The target was the KH type-2 domain of small ribosomal subunit protein uS3 from Protochlamydia amoebophila. Its site was a largely hydrophobic surface formed by helices, strands and nearby loops, with charged residues along the rim.

Target sequence: IRAYLLKKPALVGVSAIKIKRMSGKVEVTIVTARPGLVIGKKGAEIDVLKGELSKLTGKEVWVAVEEVK

Starting antibody Fv: VH: EVQLVQSGAEVKKPGSSVKVSCKASGYSFSNNVFSWVRQAPGQGLEWMGVILPALDVANYAQKFQGRVTITADESTSTAYMELSSLRSEDTAVYYCARGRLLRIFSIYYWGQGTLVTVSS VL: NFMLTQPHSVSESPGKTVTISCTRSSGSIDDSYVQWYQQRPGSAPTTVIYEGNNRPSGVPDRFSGSIDSSSNSASLTISGLKTEDEADYYCQSYDSKELAMVFGGGTKLTVL

In silico complex, binder last:
């Protein structure tokens, strides 16, 4: 059944993104049912995201991943 | 599913400005990023810039730096693109396009497009 | 600060397979994800492949994406061609240094 194609891991698993701005920093918390897919192999997906957000905001960016149960 | 509904077609004079709206429905606005992409008649797709509403930051293609402003209004779930100092070569269909914060430069959904005609 | 080059047009018969190439001019095709968009005449683009080889809901599995590091290119492959596949196809990637999207010039697919 094609239902499997509709639930591609990188897109389907994220339920919320929380942003906290602090002095000179931005904390991004990704709430997901599939944390391994968000993190990627050896954290590669998270590292790319941190780099992009840091360059766009001009601030130090911290990224955390929380699992939805 | 996600819908992106843009404002209607506009006819503008050279030297004026245009502001196109893109209303997003069916999901949390702040988890998304919105790009604006234009297409001149018979031509290809051209990226103009992106806004990340959750971070209140926009980034623009160098060609449009200084003429384009991209904004978002979370209360109405609407993104905006304003292009100033219009010229005839700015005649194009303007698309809003939706990505996600995890994949800023991927487009998953496209608006229907807004034709902007710049003529004297 | 790179370009993506596509053939201007390709054609193939119904039921056959076509491959549309997308070659990156500098830096590595592996550095960034590649997306593919279909645009039928008079319509907005729609995403047929995102982030390498993922299909949005409703896109049939006869559409696939691939990367060839040795030729520094991405490809869209459409098997079992149907007349409804006749459209313009754009590849897209991003420049991580400039933080900007880069589109290919587009390929007109004719199904004869």
């Amino acid at each position: 059944i094609r239902a499997y194609l509709l639930k591609k891991p990188a897109l389907v698993g994220v339920s919320a993104i929380k942003i906290k701005r602090m002095s000179g920093k931005v904390e991004v918390t990704i709430v997901t049912a599939r944390p391994g897919l968000v993190i990627g192999k050896k954290g590669a997906e998270i590292d790319v995201l941190k780099g992009e957000l840091s360059k766009l905001t001009g601030k130090e960016v911290w990224v955390a991943v929380e699992e939805v149960k | 599913e996600v819908q992106l509904v843009q404002s209607g077609a506009e006819v503008k004079k050279p030297g004026s400005s245009v502001k196109v709206s893109c209303k997003a429905s069916g999901y949390s606005f702040s988890n998304n990023v919105f790009s604006w992409v234009r297409q001149a008649p018979g031509q290809g797709l051209e990226w103009m810039g992106v806004i990340l509403p959750a971070l209140d930051v926009a980034n623009y293609a160098q060609k449009f730096q200084g003429r384009v402003t991209i904004t978002a209004d979370e209360s109405t779930s609407t993104a905006y693109m304003e292009l100033s100092s219009l010229r005839s070569e700015d005649t194009a269909v303007y698309y809003c396009a939706r990505g996600r914060l995890l994949r800023i430069f991927s487009i998953y959904y496209w608006g229907q497009g807004t034709l902007v005609t710049v003529s004297s | 600060n790179f370009m993506l080059t596509q053939p201007h047009s390709v054609s193939e018969s119904p039921g056959k397979t076509v491959t549309i190439s997308c070659t990156r001019s500098s830096g590595s095709i592996d550095d960034s994800y590649v997306q593919w968009y279909q645009q039928r005449p008079g319509s907005a683009p729609t995403t047929v492949i995102y982030e390498g080889n993922n299909r949005p809901s409703g896109v049939p599995d006869r559409f696939s994406g691939s990367i060839d590091s040795s030729s520094n290119s991405a490809s869209l492959t459409i098997s079992g061609l149907k007349t409804e596949d006749e459209a313009d196809y754009y590849c897209q990637s991003y420049d991580s240094k400039e933080l900007a999207m880069v589109f290919g010039g587009g390929t007109k697919l004719t199904v004869l």

Residues were numbered sequentially along each chain rather than by an antibody convention. All structures and binding outcomes were computed predictions, and none was measured.

In the starting design, heavy-chain CDR-H2 lay against target I19, L53, L56 and T57, while CDR-H3 reached target L11, I17, I30, V38 and E45. The light chain met the helical stretch from target E45 to L56. Each step mutated the best design so far, called the template, and was compared with it.

Step 1 made heavy-chain L101->F/R103->G and light-chain L99->V. L101 had touched target I17, R103 had formed a salt bridge with target E45, and L99 had rested on target E52, K55 and L56. In this variant, the binder's predicted hold was about the same, and the template was kept. The pose shifted, F101 additionally reached target V28, L49 and L53, G103 had no stable partner, and V99 kept the leucine's contacts. Extra hydrophobic burial may have offset the lost salt bridge.

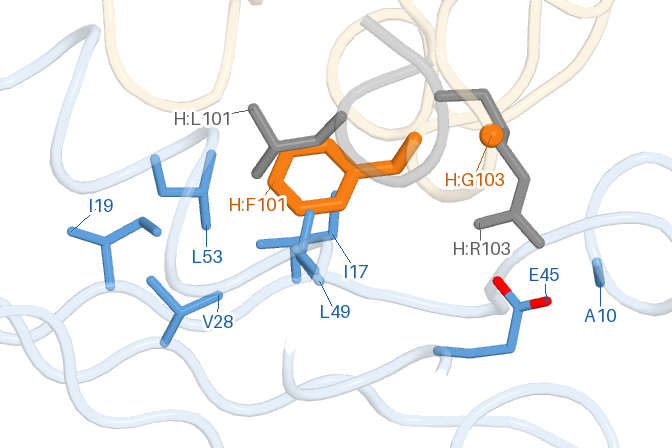
Heavy-chain L101->F/R103->G near target I17, V28, E45, L49 and L53, with old side chains gray, new ones orange and target residues blue. These views use one predicted model apiece and draw its polar contacts as dashes; some don't hold up in repeat predictions, and the text doesn't count them.

Step 2 combined heavy-chain L55->F with light-chain N54->Q/S96->I. L55 had contacted target I19, L53 and T57 and made a backbone hydrogen bond to target R21; N54 had no lasting contact, and S96 had grazed target K55. Taken together, the mutations appeared to disfavor predicted binding and were dropped. The variant could not be placed reliably, so its contacts offered no explanation.

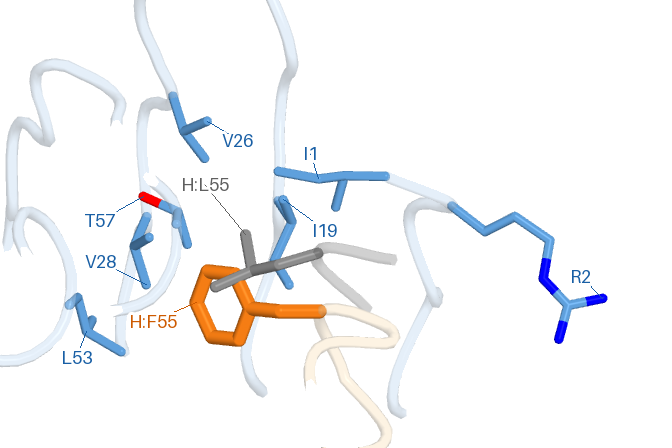
Heavy-chain L55->F among target I19, V26, L53 and T57.

Step 3 introduced heavy-chain R100->F, where the arginine had leaned on target L11. With this mutation, the template was predicted to be outperformed as a binder, and the variant replaced it. F100 still met target L11, in a shifted pose. An aromatic ring probably suited that nonpolar neighbor better than a flexible, charged side chain.

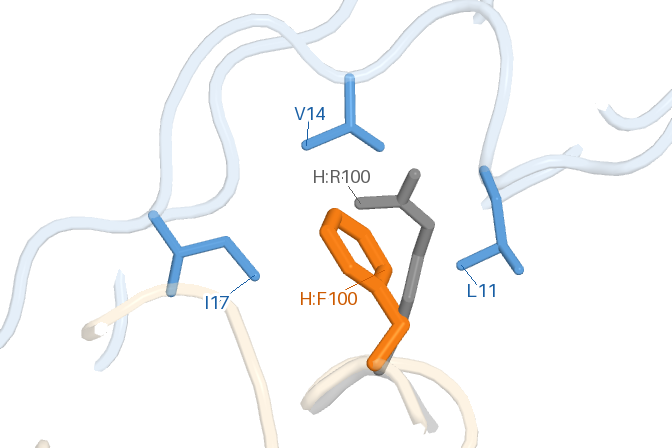
Heavy-chain R100->F beside target L11, V14 and I17.

Step 4 made heavy-chain L52->K/L101->P/R103->L. The two leucines had contacted target L56 and I17, respectively, and the arginine had paired with target E45. The variant's modelled hold was far weaker, and the template stayed. No reliable pose emerged. A charge beside a hydrophobic patch, a proline constraining CDR-H3 and removal of the salt bridge were all plausible causes, but could not be separated.

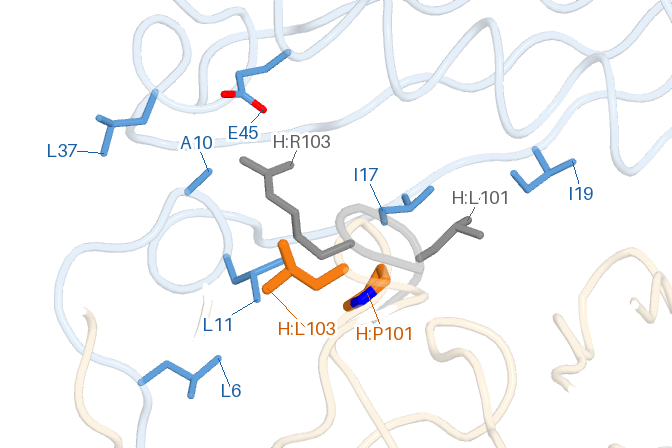
Heavy-chain L101->P/R103->L, laid onto the template's pose, near target L11, I17 and E45.

Step 5 made heavy-chain N31->Q/L101->F at two positions that had both touched target I17. As a pair, the mutations appeared to favor computed binding and were carried forward. Q31 lay against target V14 and hydrogen-bonded to its backbone, while F101 spanned target I17, V28, L49 and L53. The ring probably filled space between the strands and helix that leucine had left open, this time with heavy-chain R103 retained, although neither mutation was tested alone.

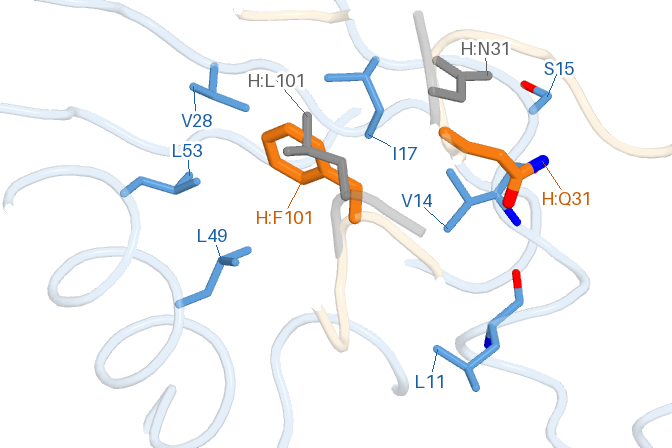
Heavy-chain N31->Q/L101->F with target V14, I17, V28, L49 and L53.

Step 6 tested heavy-chain L55->I/Y108->N. L55 had met target I19 and made a backbone hydrogen bond to target R21, while Y108 had covered target L6 and L11. The template was predicted to be by far the better binder and was retained. I55 preserved both interactions, but N108 lost steady contact, and heavy-chain F100 and L102 came away from target L6 and V14, respectively. Loss of the tyrosine's packing seemed the likelier cause, though isoleucine's different branching may have contributed.

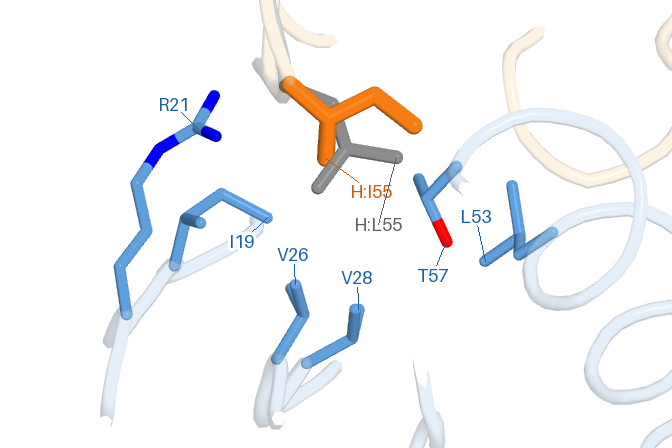
Heavy-chain L55->I near target I19, R21 and L53.

Step 7 paired heavy-chain I104->V with light-chain K97->Y. I104 had rested against target L49, and K97 had only brushed target K55. The variant's expected hold was weaker, so neither mutation was kept. V104 no longer reached target L49 and merely skimmed target E52, L53 and L56, while Y97 remained peripheral. Removing a single carbon at heavy-chain position 104 may have loosened the fit against the helix.

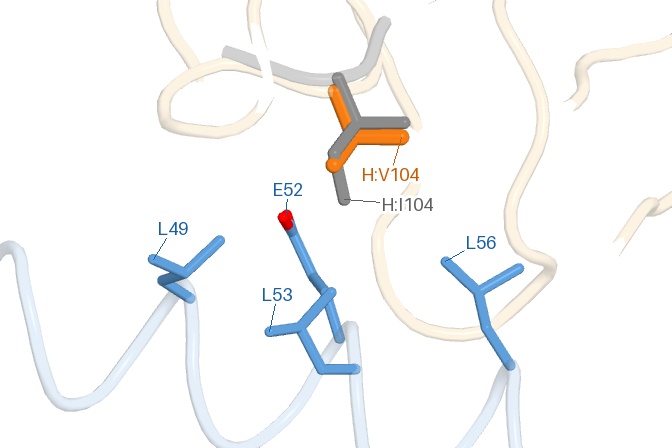
Heavy-chain I104->V facing target L49, E52, L53 and L56.

Step 8 made heavy-chain F100->M/Y108->M and light-chain Y50->E. Both heavy-chain rings had contacted target L6 and L11, and Y50, a framework residue, had lain against target L6 and K8. Jointly, the mutations appeared to disfavor modelled binding and were set aside. The pose moved, M100 kept only target L11, M108 scarcely reached it, and E50 made no persistent contact. The flexible replacements probably covered this patch less well than the broad aromatic rings.

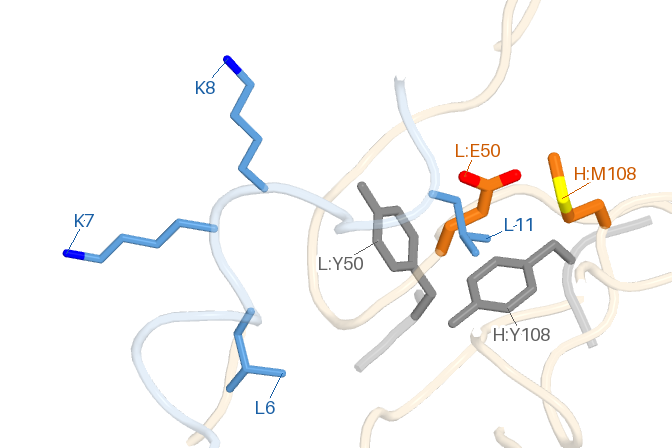
Heavy-chain Y108->M and light-chain Y50->E near target L6, K7, K8 and L11.

Step 9 introduced heavy-chain F100->V/F101->L. F100 had touched target L6 and L11, and F101 had sat among target I17, V28, L49 and L53. The template remained the better predicted binder and stayed in place. V100 retained only target L11, and L101 only target I17. Both smaller residues were still hydrophobic, which suggested that size and shape mattered as well as nonpolar character.

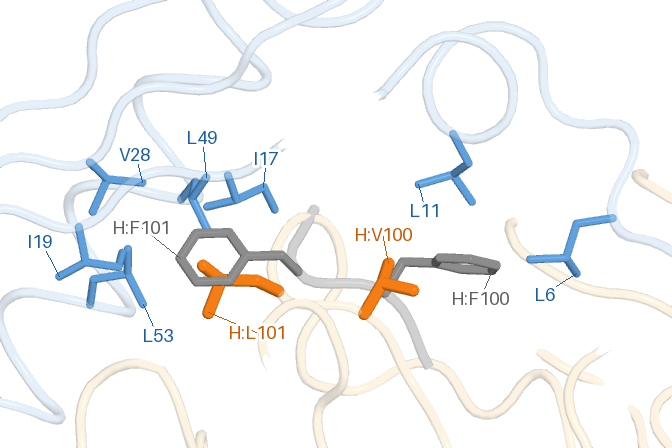
Heavy-chain F100->V/F101->L with target L6, L11, I17, V28, L49 and L53.

Step 10 combined heavy-chain Y109->M with light-chain E51->Q/S57->Y. Y109 had contacted target L6, E51 had formed a salt bridge with target K8, and S57 had shared a backbone hydrogen bond with target L5. The computed hold was weaker, and the variant was discarded. M109 disengaged, and Q51 touched target K8 without pairing charges, whereas Y57 kept the backbone bond and added contact with target Y4. That addition apparently did not make up for the losses.

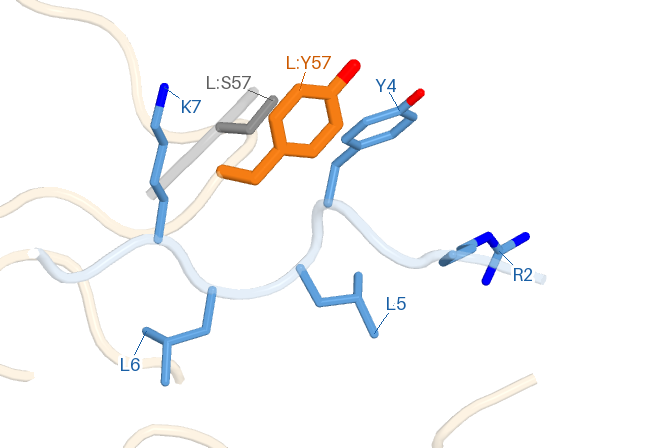
Light-chain S57->Y beside target Y4, L5 and L6.

Step 11 made heavy-chain L102->W, where the leucine had nestled among target L11, V14, I30 and V38. Taken on its own, the mutation appeared to disfavor predicted binding and was not adopted. W102 lay against target V12, V14 and I17 instead. The indole was probably too bulky for the recess lined by target I30 and V38, even though the adjacent binder position accommodated a ring.

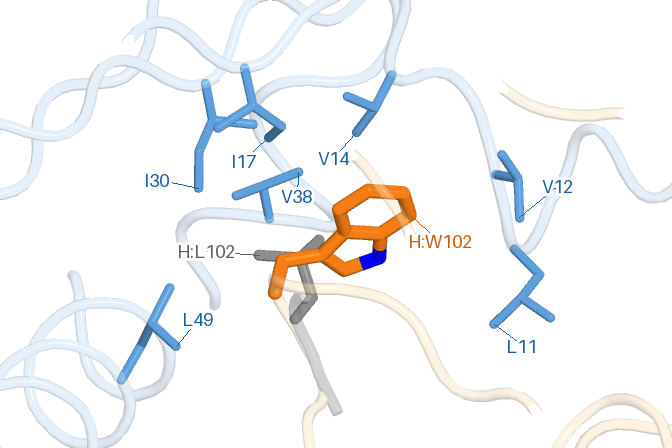
Heavy-chain L102->W among target L11, V12, V14, I17, I30 and V38.

Step 12 made heavy-chain R103->V and light-chain P56->A/K97->S. R103 had paired with target E45 and touched target L11, while sitting near the like charge of target K8. P56 and K97 had grazed target L5 and K55, respectively. The template was expected to bind better and was kept. V103 hardly reached target L11, A56 lost contact, and S97 stayed marginal. Target E45 lost both the salt bridge and its hydrogen bond from light-chain Y33, which probably outweighed any relief of charge repulsion.

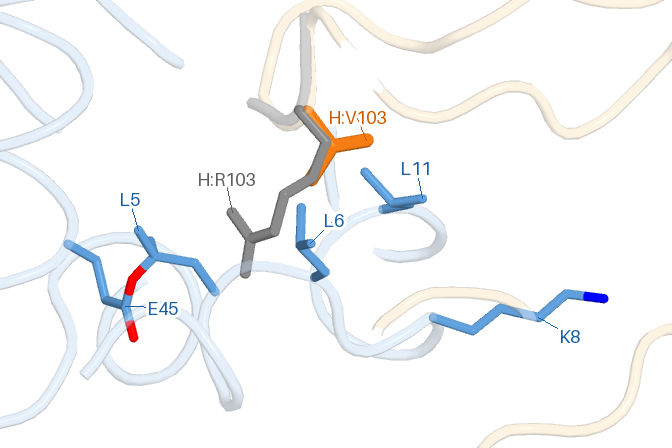
Heavy-chain R103->V near target K8, L11 and E45.

Step 13 introduced heavy-chain S30->L/Q31->N/A54->V. S30 and Q31 had hydrogen-bonded to the target backbone at I17 and V14, respectively, and A54 had touched target I17. In this variant, the predicted hold was stronger, and it became the template. L30 gave up its hydrogen bond and only brushed target I17. N31 kept the bond to target V14 while contacting target I17, and V54 covered both target I17 and I19. Fuller packing along this strand was a plausible reason, although no single mutation could be credited.

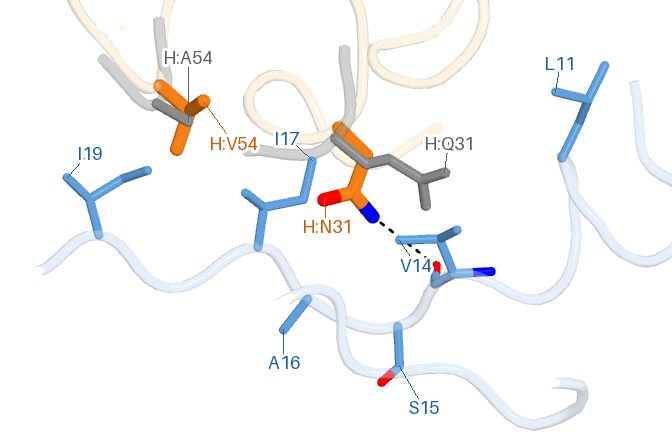
Heavy-chain Q31->N/A54->V along target V14, I17 and I19.

Step 14 tested heavy-chain V57->S, where the valine had rested on target L56. By itself, the mutation appeared to disfavor computed binding, and valine was retained. The serine made only glancing contact with target T57. A small polar side chain presumably left the target leucine less well covered.

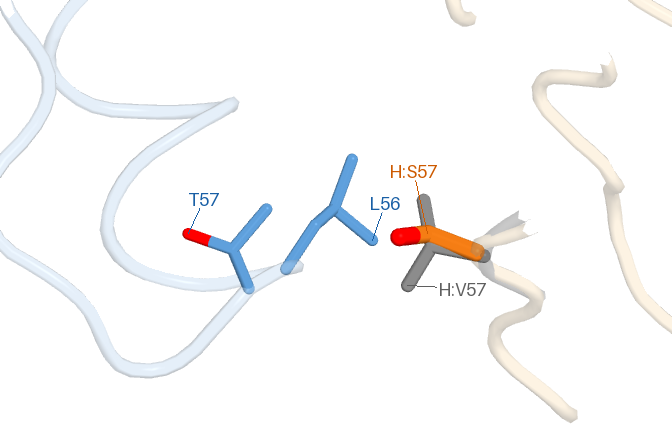
Heavy-chain V57->S beside target L56 and T57.

Step 15 made light-chain P56->A alone; in this template, the proline had lain against target Y4. The variant roughly matched the template as a predicted binder and did not replace it. A56 had no stable contact, while neighboring light-chain S57 gained one with target L5. The proline's contact therefore seemed dispensable, which also pointed away from this mutation as the cause in step 12.

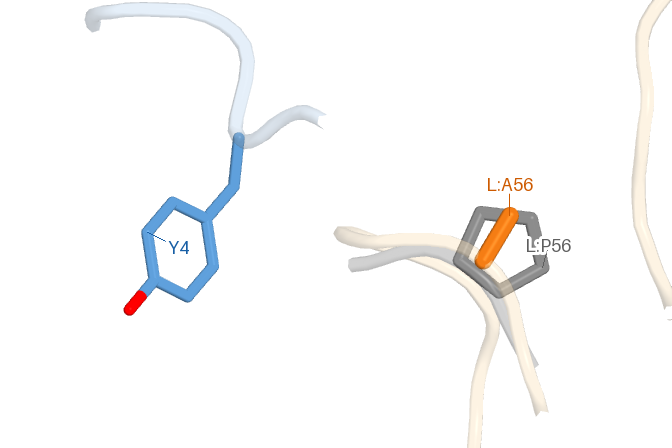
Light-chain P56->A next to target Y4.

Step 16 paired heavy-chain R103->P with light-chain S57->D. R103 had touched target L11 and bridged to target E45, and S57 had bonded backbone to backbone with target Y4. The modelled hold was far weaker, and both mutations were dropped. P103 scarcely met target E45, and heavy-chain F101 and L102 lost target V28 and V38, respectively. D57 formed a salt bridge with target K7. Proline probably disturbed the loop's packing as well as removing its charge, at a cost the new ion pair did not repay.

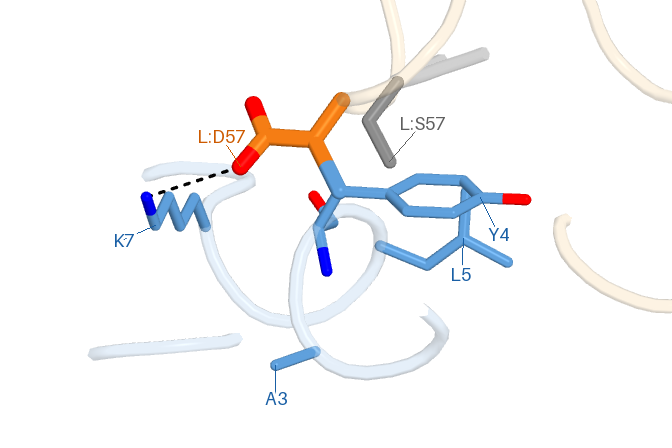
Light-chain S57->D near target Y4, L5 and K7.

Step 17 introduced heavy-chain F100->Y, where the phenylalanine had contacted target L11. Taken alone, the mutation appeared about neutral for predicted binding, and the template was unchanged. Y100 kept target L11 and also reached target L6. The shared ring was probably the useful feature, with the hydroxyl tolerated but adding little.

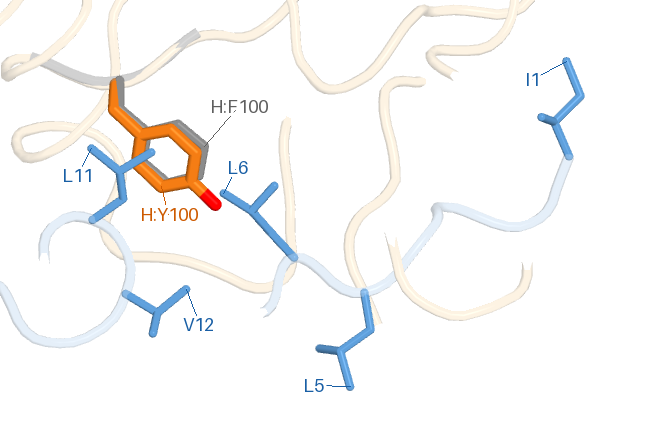
Heavy-chain F100->Y beside target L6 and L11.

Step 18 made heavy-chain N31->I/V54->I. N31 had touched target I17 and hydrogen-bonded to the backbone of target V14, while V54 had covered target I17 and I19. The template was computed to be the better binder and was retained. Both isoleucines kept the nonpolar contacts, but the hydrogen bond disappeared. The pose also shifted, parting heavy-chain F101 from target L49 and breaking the salt bridge between light-chain E51 and target K8. The missing bond, added bulk or both may have been responsible.

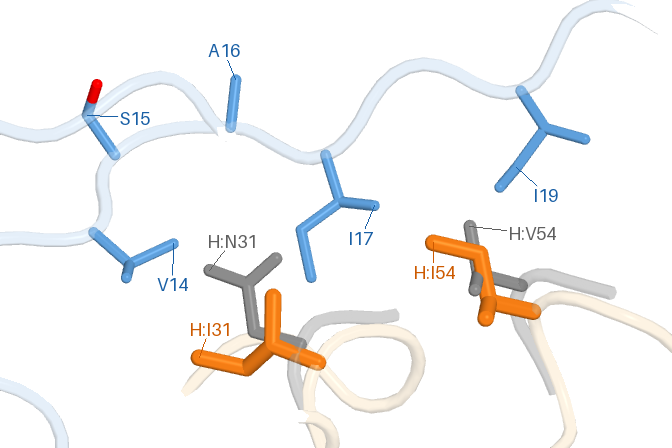
Heavy-chain N31->I/V54->I along target V14, I17 and I19.

The best design overall was the template from step 13, which was predicted to bind far better than the start and had a confidently modelled interface. It carried heavy-chain S30->L/A54->V/R100->F/L101->F, with heavy-chain position 31 back at asparagine and the light chain unchanged.

Final design: VH: EVQLVQSGAEVKKPGSSVKVSCKASGYSFLNNVFSWVRQAPGQGLEWMGVILPVLDVANYAQKFQGRVTITADESTSTAYMELSSLRSEDTAVYYCARGFFLRIFSIYYWGQGTLVTVSS VL: NFMLTQPHSVSESPGKTVTISCTRSSGSIDDSYVQWYQQRPGSAPTTVIYEGNNRPSGVPDRFSGSIDSSSNSASLTISGLKTEDEADYYCQSYDSKELAMVFGGGTKLTVL

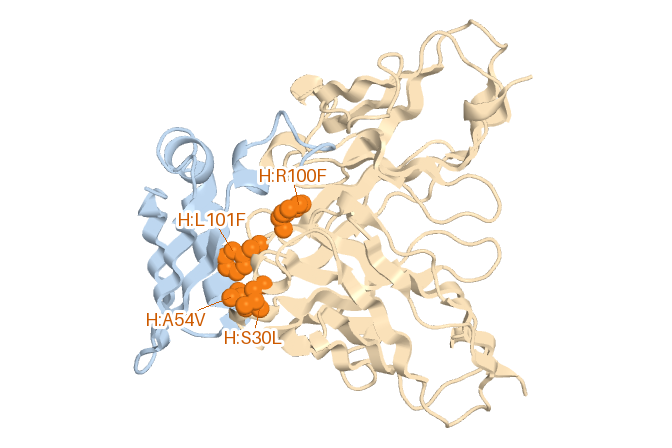
The whole final complex, with the target pale blue, the binder pale orange and side chains that differ from the start shown as orange spheres.

Overall, the predictions favored a closely fitted, hydrophobic CDR-H3. In the heavy chain, this meant an aromatic ring at position 100 against target L11, phenylalanine at 101 among target I17, V28, L49 and L53, and leucine at 102 beside target I30 and V38. Heavy-chain I104, Y108 and Y109 extended that surface, while CDR-H2 supplied moderately sized aliphatic residues, with V54 and L55 on the target strand and L52 and V57 on target L56.

Around this core, the favored designs kept heavy-chain R103 and light-chain Y33 on target E45, light-chain Y50 and E51 on target K8, and an amide at heavy-chain position 31 bonded to the backbone of target V14. Single mutations argued against arginine at heavy-chain position 100, tryptophan at 102 and serine at 57. Combined mutations argued, less specifically, against placing proline in CDR-H3, removing its aromatic rings or leaving the target's rim charges without partners.